# Nanobody substitutions against a bacterial pyruvate:ferredoxin oxidoreductase core domain-containing protein

Target sequence: MNDKAHNKLVTRLVDKIRKNASEIIEIEEIYTEDAEVILVSFGISARICRYILDQARKEGLKVGLLRFITVWPFPEERIRKLAEHIRAFVVVEINLGQIVFEVERAAGGQCDTFLIPHAGGHIHDPQKVWERVKKFFK

Starting nanobody (both chains numbered sequentially): EVQLVESGGGLVQAGGSLRLSCAASGSIANALSLGWYRQAPGKQRVVVASIAGNGFTGYSNSVKGRFTISRDNAKNTVYLQMNSLKPEDTAVYYCWLFDEDDDDYWGQGTQVTVSS

Predicted structure:
Amino acid sequence: MNDKAHNKLVTRLVDKIRKNASEIIEIEEIYTEDAEVILVSFGISARICRYILDQARKEGLKVGLLRFITVWPFPEERIRKLAEHIRAFVVVEINLGQIVFEVERAAGGQCDTFLIPHAGGHIHDPQKVWERVKKFFK
Amino acid sequence: EVQLVESGGGLVQAGGSLRLSCAASGSIANALSLGWYRQAPGKQRVVVASIAGNGFTGYSNSVKGRFTISRDNAKNTVYLQMNSLKPEDTAVYYCWLFDEDDDDYWGQGTQVTVSS
Repeated sequence: MNDKAHNKLVTRLVDKIRKNASEIIEIEEIYTEDAEVILVSFGISARICRYILDQARKEGLKVGLLRFITVWPFPEERIRKLAEHIRAFVVVEINLGQIVFEVERAAGGQCDTFLIPHAGGHIHDPQKVWERVKKFFK
Repeated sequence: EVQLVESGGGLVQAGGSLRLSCAASGSIANALSLGWYRQAPGKQRVVVASIAGNGFTGYSNSVKGRFTISRDNAKNTVYLQMNSLKPEDTAVYYCWLFDEDDDDYWGQGTQVTVSS
């Protein structure tokens, strides 16, 4: 079952995807090498998460950022490796929260996974969002 | 403008169970996230459990498998079922509600004390 989404791409392009995975998967990582907690963002959440990352690091918290530029193909192996060494992924998504399920699955129970949703179509106060999110950093 | 009131705390022996309740003064049906923090004496607040509007539940590893978060939208209430309690679970437990306007609401807390 979990292989069906990958197998849809795989059945058509198995060898091509395997040979070119780094060219297809597009993510940005900031400070993930020494992180205890990793923020995960996509789309419009990226700006808020970059603000949160900067605030957390100014306060001395070991927070990293993993930003999805494309979600599919999903970077399962990279997330599994990060999960081995961090306490938690904190996924910041608008309303529907679809990425968090894939992050939790890829993490495989090796660390905590939390979702912090926010509403689409609203102007968000960065300070309010920071206060909400930082409680997940300890 | 939402008020949250926790209840169900108390003194319990190690291995026992408690069910915490968090009653909201308004509807929780559209809440983005609901959850529980705890704060032990001399410690920082830590997230224990959360449940989002999309159904995703998150747990701290320290409580995973022992605690279950749930919600009853008809009663505007969030629950934390706590089983197999340990002395290190002793803390004040606070519920939260994150609404869609970036407004966050917190309760006053309920004390849980687990004796060895």

All structures and binding outcomes here come from computational prediction, not measurement.

## CDR2 and the acidic CDR3 loop

The first trial, Asn54Tyr/Phe56Val/Asp99Glu/Asp101Gly, gives a far poorer predicted binder, with no reliable pose. In the starting design, Asn54 hydrogen-bonds to the target backbone at Leu96 and Gly97, while Phe56 lies against target Val100, Phe101, Glu104, Thr113, Phe114 and Leu115. Valine is probably too small for this largely hydrophobic patch.

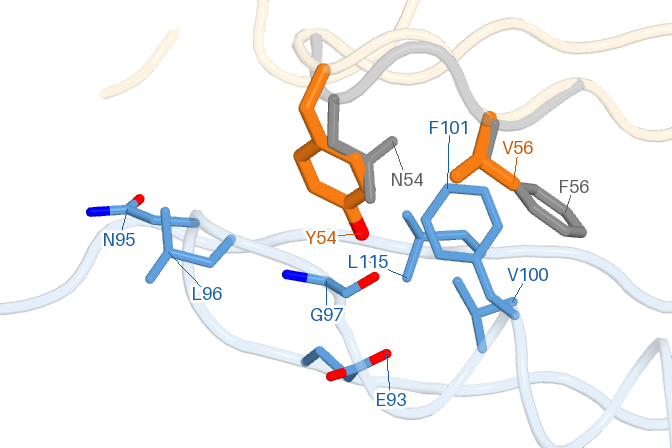
Asn54Tyr/Phe56Val overlaid on the earlier pose near target Gly97 and Phe101, with old side chains gray, new ones orange and target residues blue. These views use one predicted model apiece and draw its polar contacts as dashes; the text follows the consensus of the predictions, so the two can differ.

Ser50Gly/Gly58Asn/Tyr59Trp/Asp102Asn is expected to hurt greatly and cannot be placed with confidence. The substituted CDR2 residues only grazed the target, whereas Asp102 hydrogen-bonded to target His124 beside Lys128, where a negative charge may matter.

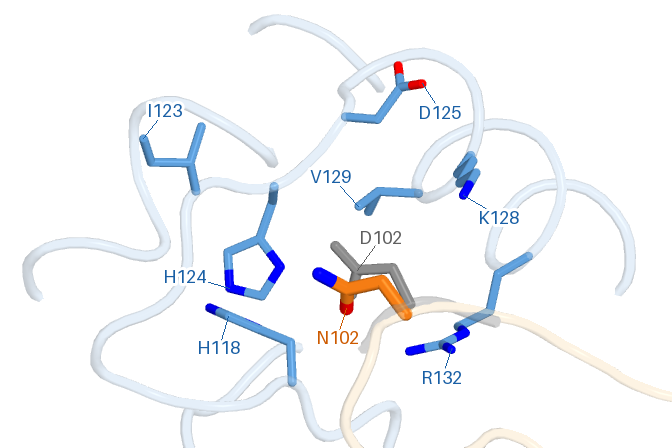
Asp102Asn overlaid on the earlier pose near target His124 and Lys128.

Ser33Tyr/Asp103Gln is predicted to destabilize the complex severely. Tyr33 in CDR1 keeps serine's contact with target Pro117 and reaches Phe136, but the pose shifts, and the binder's Trp96 and Phe98 lose Phe136. Neutral Gln103 gives up the salt bridge to target Lys128.

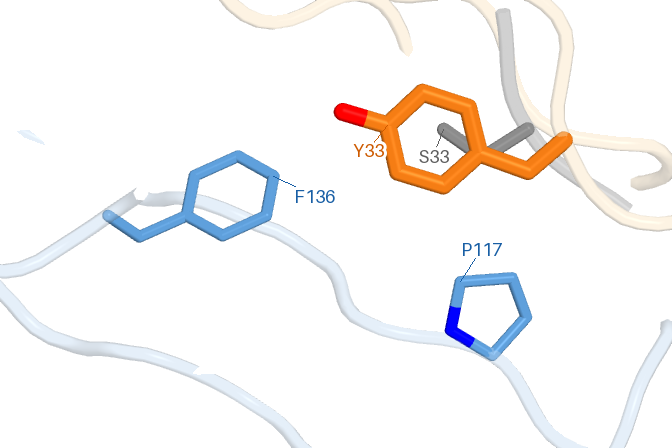
Ser33Tyr with target Pro117 and Phe136.

Phe56Ile/Asp102Glu is a much poorer predicted binder and has no dependable pose. Hydrophobicity and charge are both preserved, so the ring's shape or the shorter acid's reach may be important.

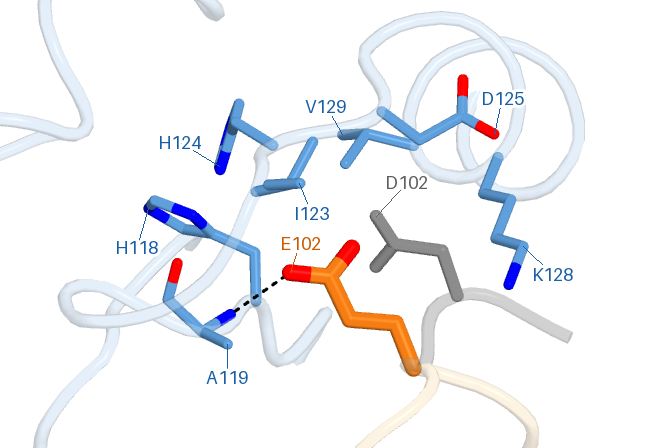
Asp102Glu near target His124 and Lys128.

## Around target Pro117 and Arg132

Ser33Asp/Ser50Met/Trp96Met/Phe98Glu is a better predicted binder and is carried forward. Asp33 and Glu98 each form a salt bridge with target Arg132, against which Phe98 only packed. Met50 rests on target Phe114 and Leu115, where serine hardly reached. Charge pairing and added hydrophobic contact plausibly outweigh the loss of Trp96 and Phe98 from target Phe136, although no single substitution can be credited.

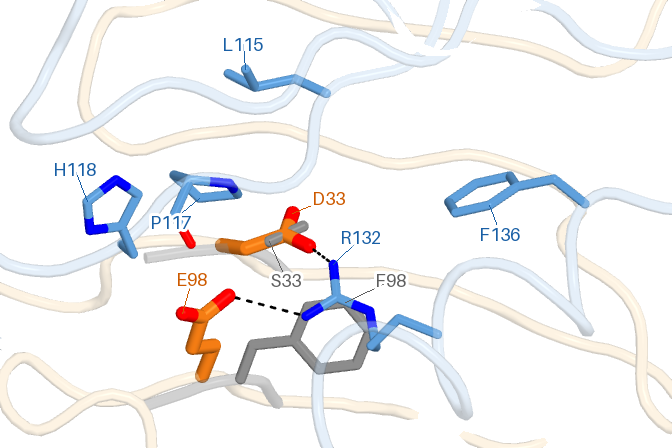
Phe98Glu/Ser33Asp with target Pro117, Arg132 and Phe136.

Asp33Thr/Glu100Thr is predicted to stabilize the complex further, and this becomes the best design so far. Thr33 stays on target Pro117 but gives up the Arg132 salt bridge, while position 100 remains peripheral. The binder's Glu98 now also pairs with target Lys135, and Asp101 hydrogen-bonds to target His122, though some framework contacts go. Thinning out the acids may let the rest find better partners.

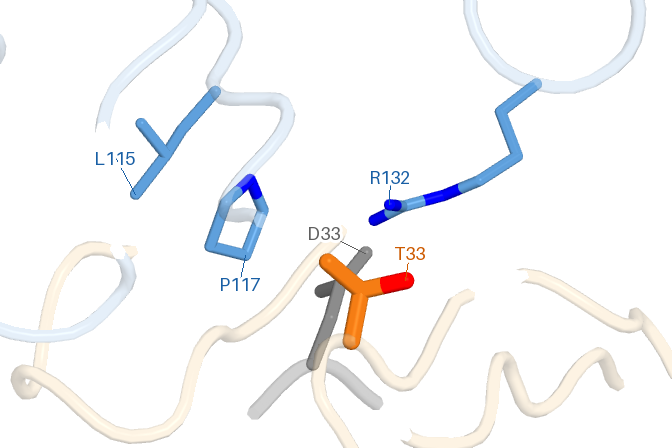
Asp33Thr with target Leu115, Pro117 and Arg132.

Leu32Phe/Met50Phe is expected to hurt badly, and no trustworthy pose emerges. Leu32 fitted against target Asn95 and Pro117, and Met50 against Phe114 and Leu115. A rigid ring may crowd either site.

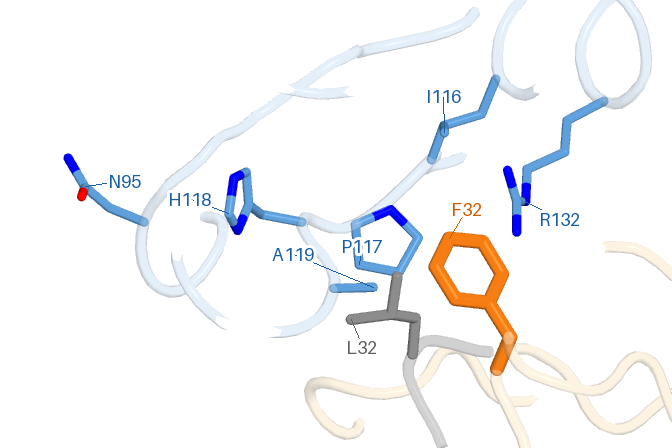
Leu32Phe near target Asn95 and Pro117.

## The hydrophobic patch and the basic helix

With Phe56Ser/Asp104Thr, the nanobody is a far poorer predicted binder and its placement is uncertain. Serine cannot cover the target patch around Phe101 as phenylalanine did, and threonine lacks the charge that paired Asp104 with target Lys135.

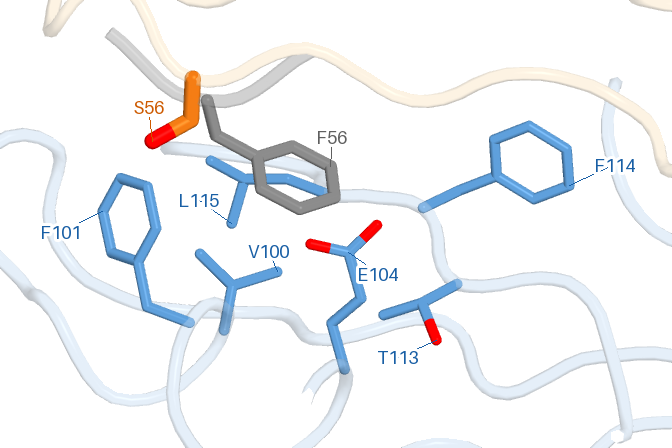
Phe56Ser overlaid on the earlier pose near target Val100, Phe101 and Leu115.

Glu98Tyr/Asp102Gly is predicted to destabilize the complex greatly. Tyr98 packs against target Pro117 and Arg132 and hydrogen-bonds to His124, but loses glutamate's salt bridges to Arg132 and Lys135. Gly102 forfeits aspartate's bonds to target His124 and Arg132. The new contacts appear not to replace charge pairing.

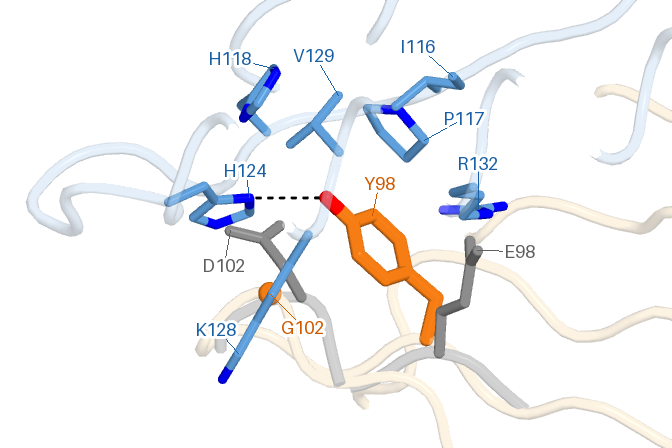
Glu98Tyr/Asp102Gly with target Pro117, His124 and Arg132.

Phe56Val/Thr100Gln is expected to hurt a great deal, again without a credible pose. Because Thr100 only skimmed the target, the missing ring at position 56 is the likelier cause.

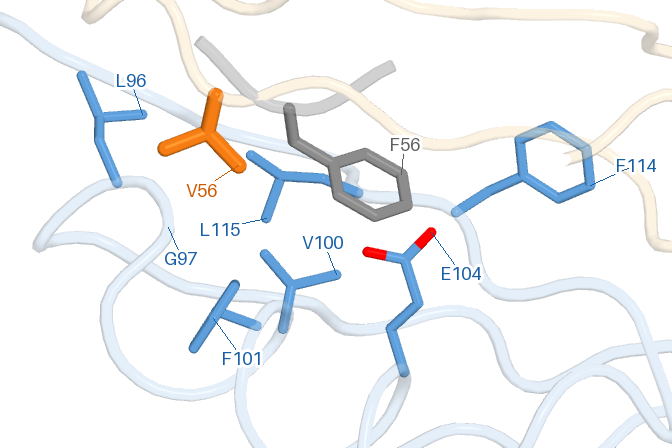
Phe56Val near target Val100, Phe101 and Leu115.

Thr100Val/Asp103Pro yields a much poorer predicted binder. Val100 gains contact with target Ala119 and a backbone hydrogen bond to Lys128, but Pro103 loses aspartate's salt bridge to that lysine and may constrain the loop. The binder's Leu32 also leaves target Asn95 and Pro117.

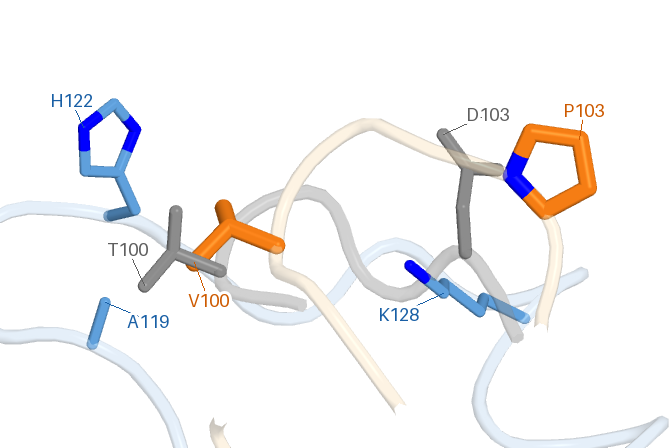
Thr100Val/Asp103Pro with target Ala119, His122 and Lys128.

## CDR1 and CDR2 along the target strand

Met50Leu/Thr57Gly is predicted to destabilize the complex markedly. Leu50 meets target Phe136 instead of Phe114 and Leu115, suggesting that methionine's unbranched chain fits the strand better. Position 57 stays marginal, although glycine could loosen the backbone beside the binder's Phe56.

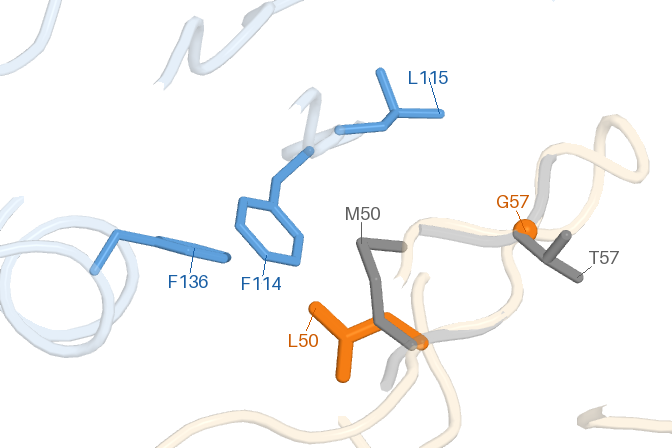
Met50Leu/Thr57Gly with target Phe114, Leu115 and Phe136.

Leu32Val/Asp103Lys is expected to hurt substantially. The shorter Val32 keeps target Pro117 but loses Asn95. Lys103 replaces a salt bridge with a like charge near target Lys128, and the binder's Glu98 turns from Lys135 to that lysine.

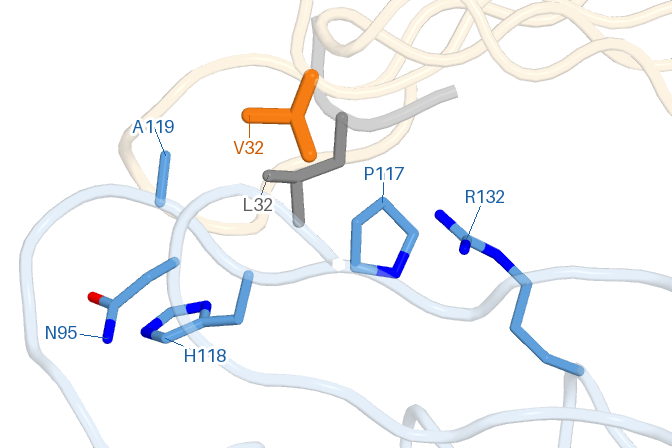
Leu32Val with target Asn95 and Pro117.

A far poorer predicted binder results from Leu32Ile/Gly55Asn/Thr57Ile/Thr100Ser. Like valine, Ile32 holds target Pro117 without Asn95, while the other substituted positions stay at the margins. The binder's Thr33 loses target Pro117 and Glu98 loses its Lys135 salt bridge, but these changes explain so large an effect only in part.

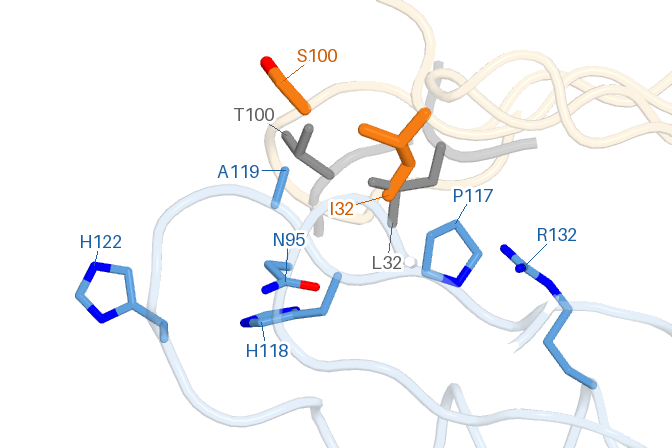
Leu32Ile/Thr100Ser with target Asn95, Pro117 and Ala119.

Asn54Lys/Gly58Pro is predicted to destabilize the complex sharply. Lys54 trades asparagine's contacts with target Gly97 and Phe101 for packing and a backbone hydrogen bond at Leu96, and Pro58 gains packing on target Phe114. However, the binder's Leu32 and Thr33 both leave target Pro117, suggesting that reshaping CDR2 unseats CDR1.

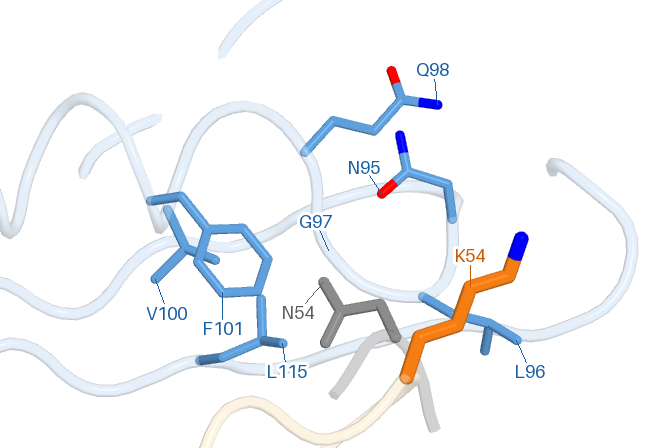
Asn54Lys with target Leu96, Gly97 and Phe101.

Gly55Val/Tyr59Phe/Asp101His/Asp102Ser is expected to hurt heavily. Val55 gains packing on target Phe101, and position 59 remains peripheral. His101 and Ser102 lose the aspartates' hydrogen bonds to target His122 and His124 and the Arg132 salt bridge, and CDR1 again leaves target Pro117.

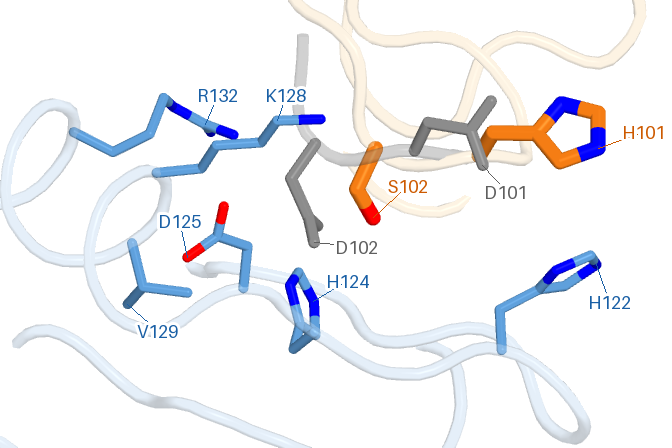
Asp102Ser/Asp101His with target His122, His124 and Arg132.

## The interface as a whole

The best design overall carries Ser33Thr/Ser50Met/Trp96Met/Phe98Glu/Glu100Thr. It is a better predicted binder than the starting nanobody, with a confidently modelled interface.

Final sequence: EVQLVESGGGLVQAGGSLRLSCAASGSIANALTLGWYRQAPGKQRVVVAMIAGNGFTGYSNSVKGRFTISRDNAKNTVYLQMNSLKPEDTAVYYCMLEDTDDDDYWGQGTQVTVSS

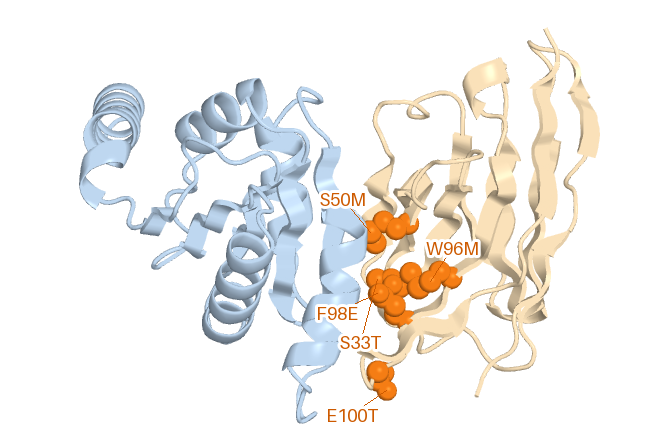
The whole final complex, with the target pale blue, the binder pale orange and side chains that differ from the start as orange spheres.

The predictions favor hydrophobic cover for the target's Phe101 patch and neighboring strand, from the ring of Phe56 and the flexible Met50. They also favor Leu32 and a small residue such as Thr33 against target Pro117, with Asn54 bonding to the target backbone at Gly97. In the framework, Val47 packs against target Phe114 and Phe136, and Asn61 hydrogen-bonds to target Asp112.

The target's basic helix appears to want acids in CDR3: Glu98 for Arg132 and Lys135, Asp102 for Arg132 and nearby His124, Asp103 for Lys128, and Asp104 for Lys135. Asp101 adds a hydrogen bond to target His122. Positions 33 and 100 need no charge.

The predictions disfavor smaller side chains at 56, aromatic or beta-branched ones at 32, phenylalanine or leucine at 50, and neutralizing or reversing the paired acids. Every trial combines substitutions, so each preference is an inference rather than an isolated effect.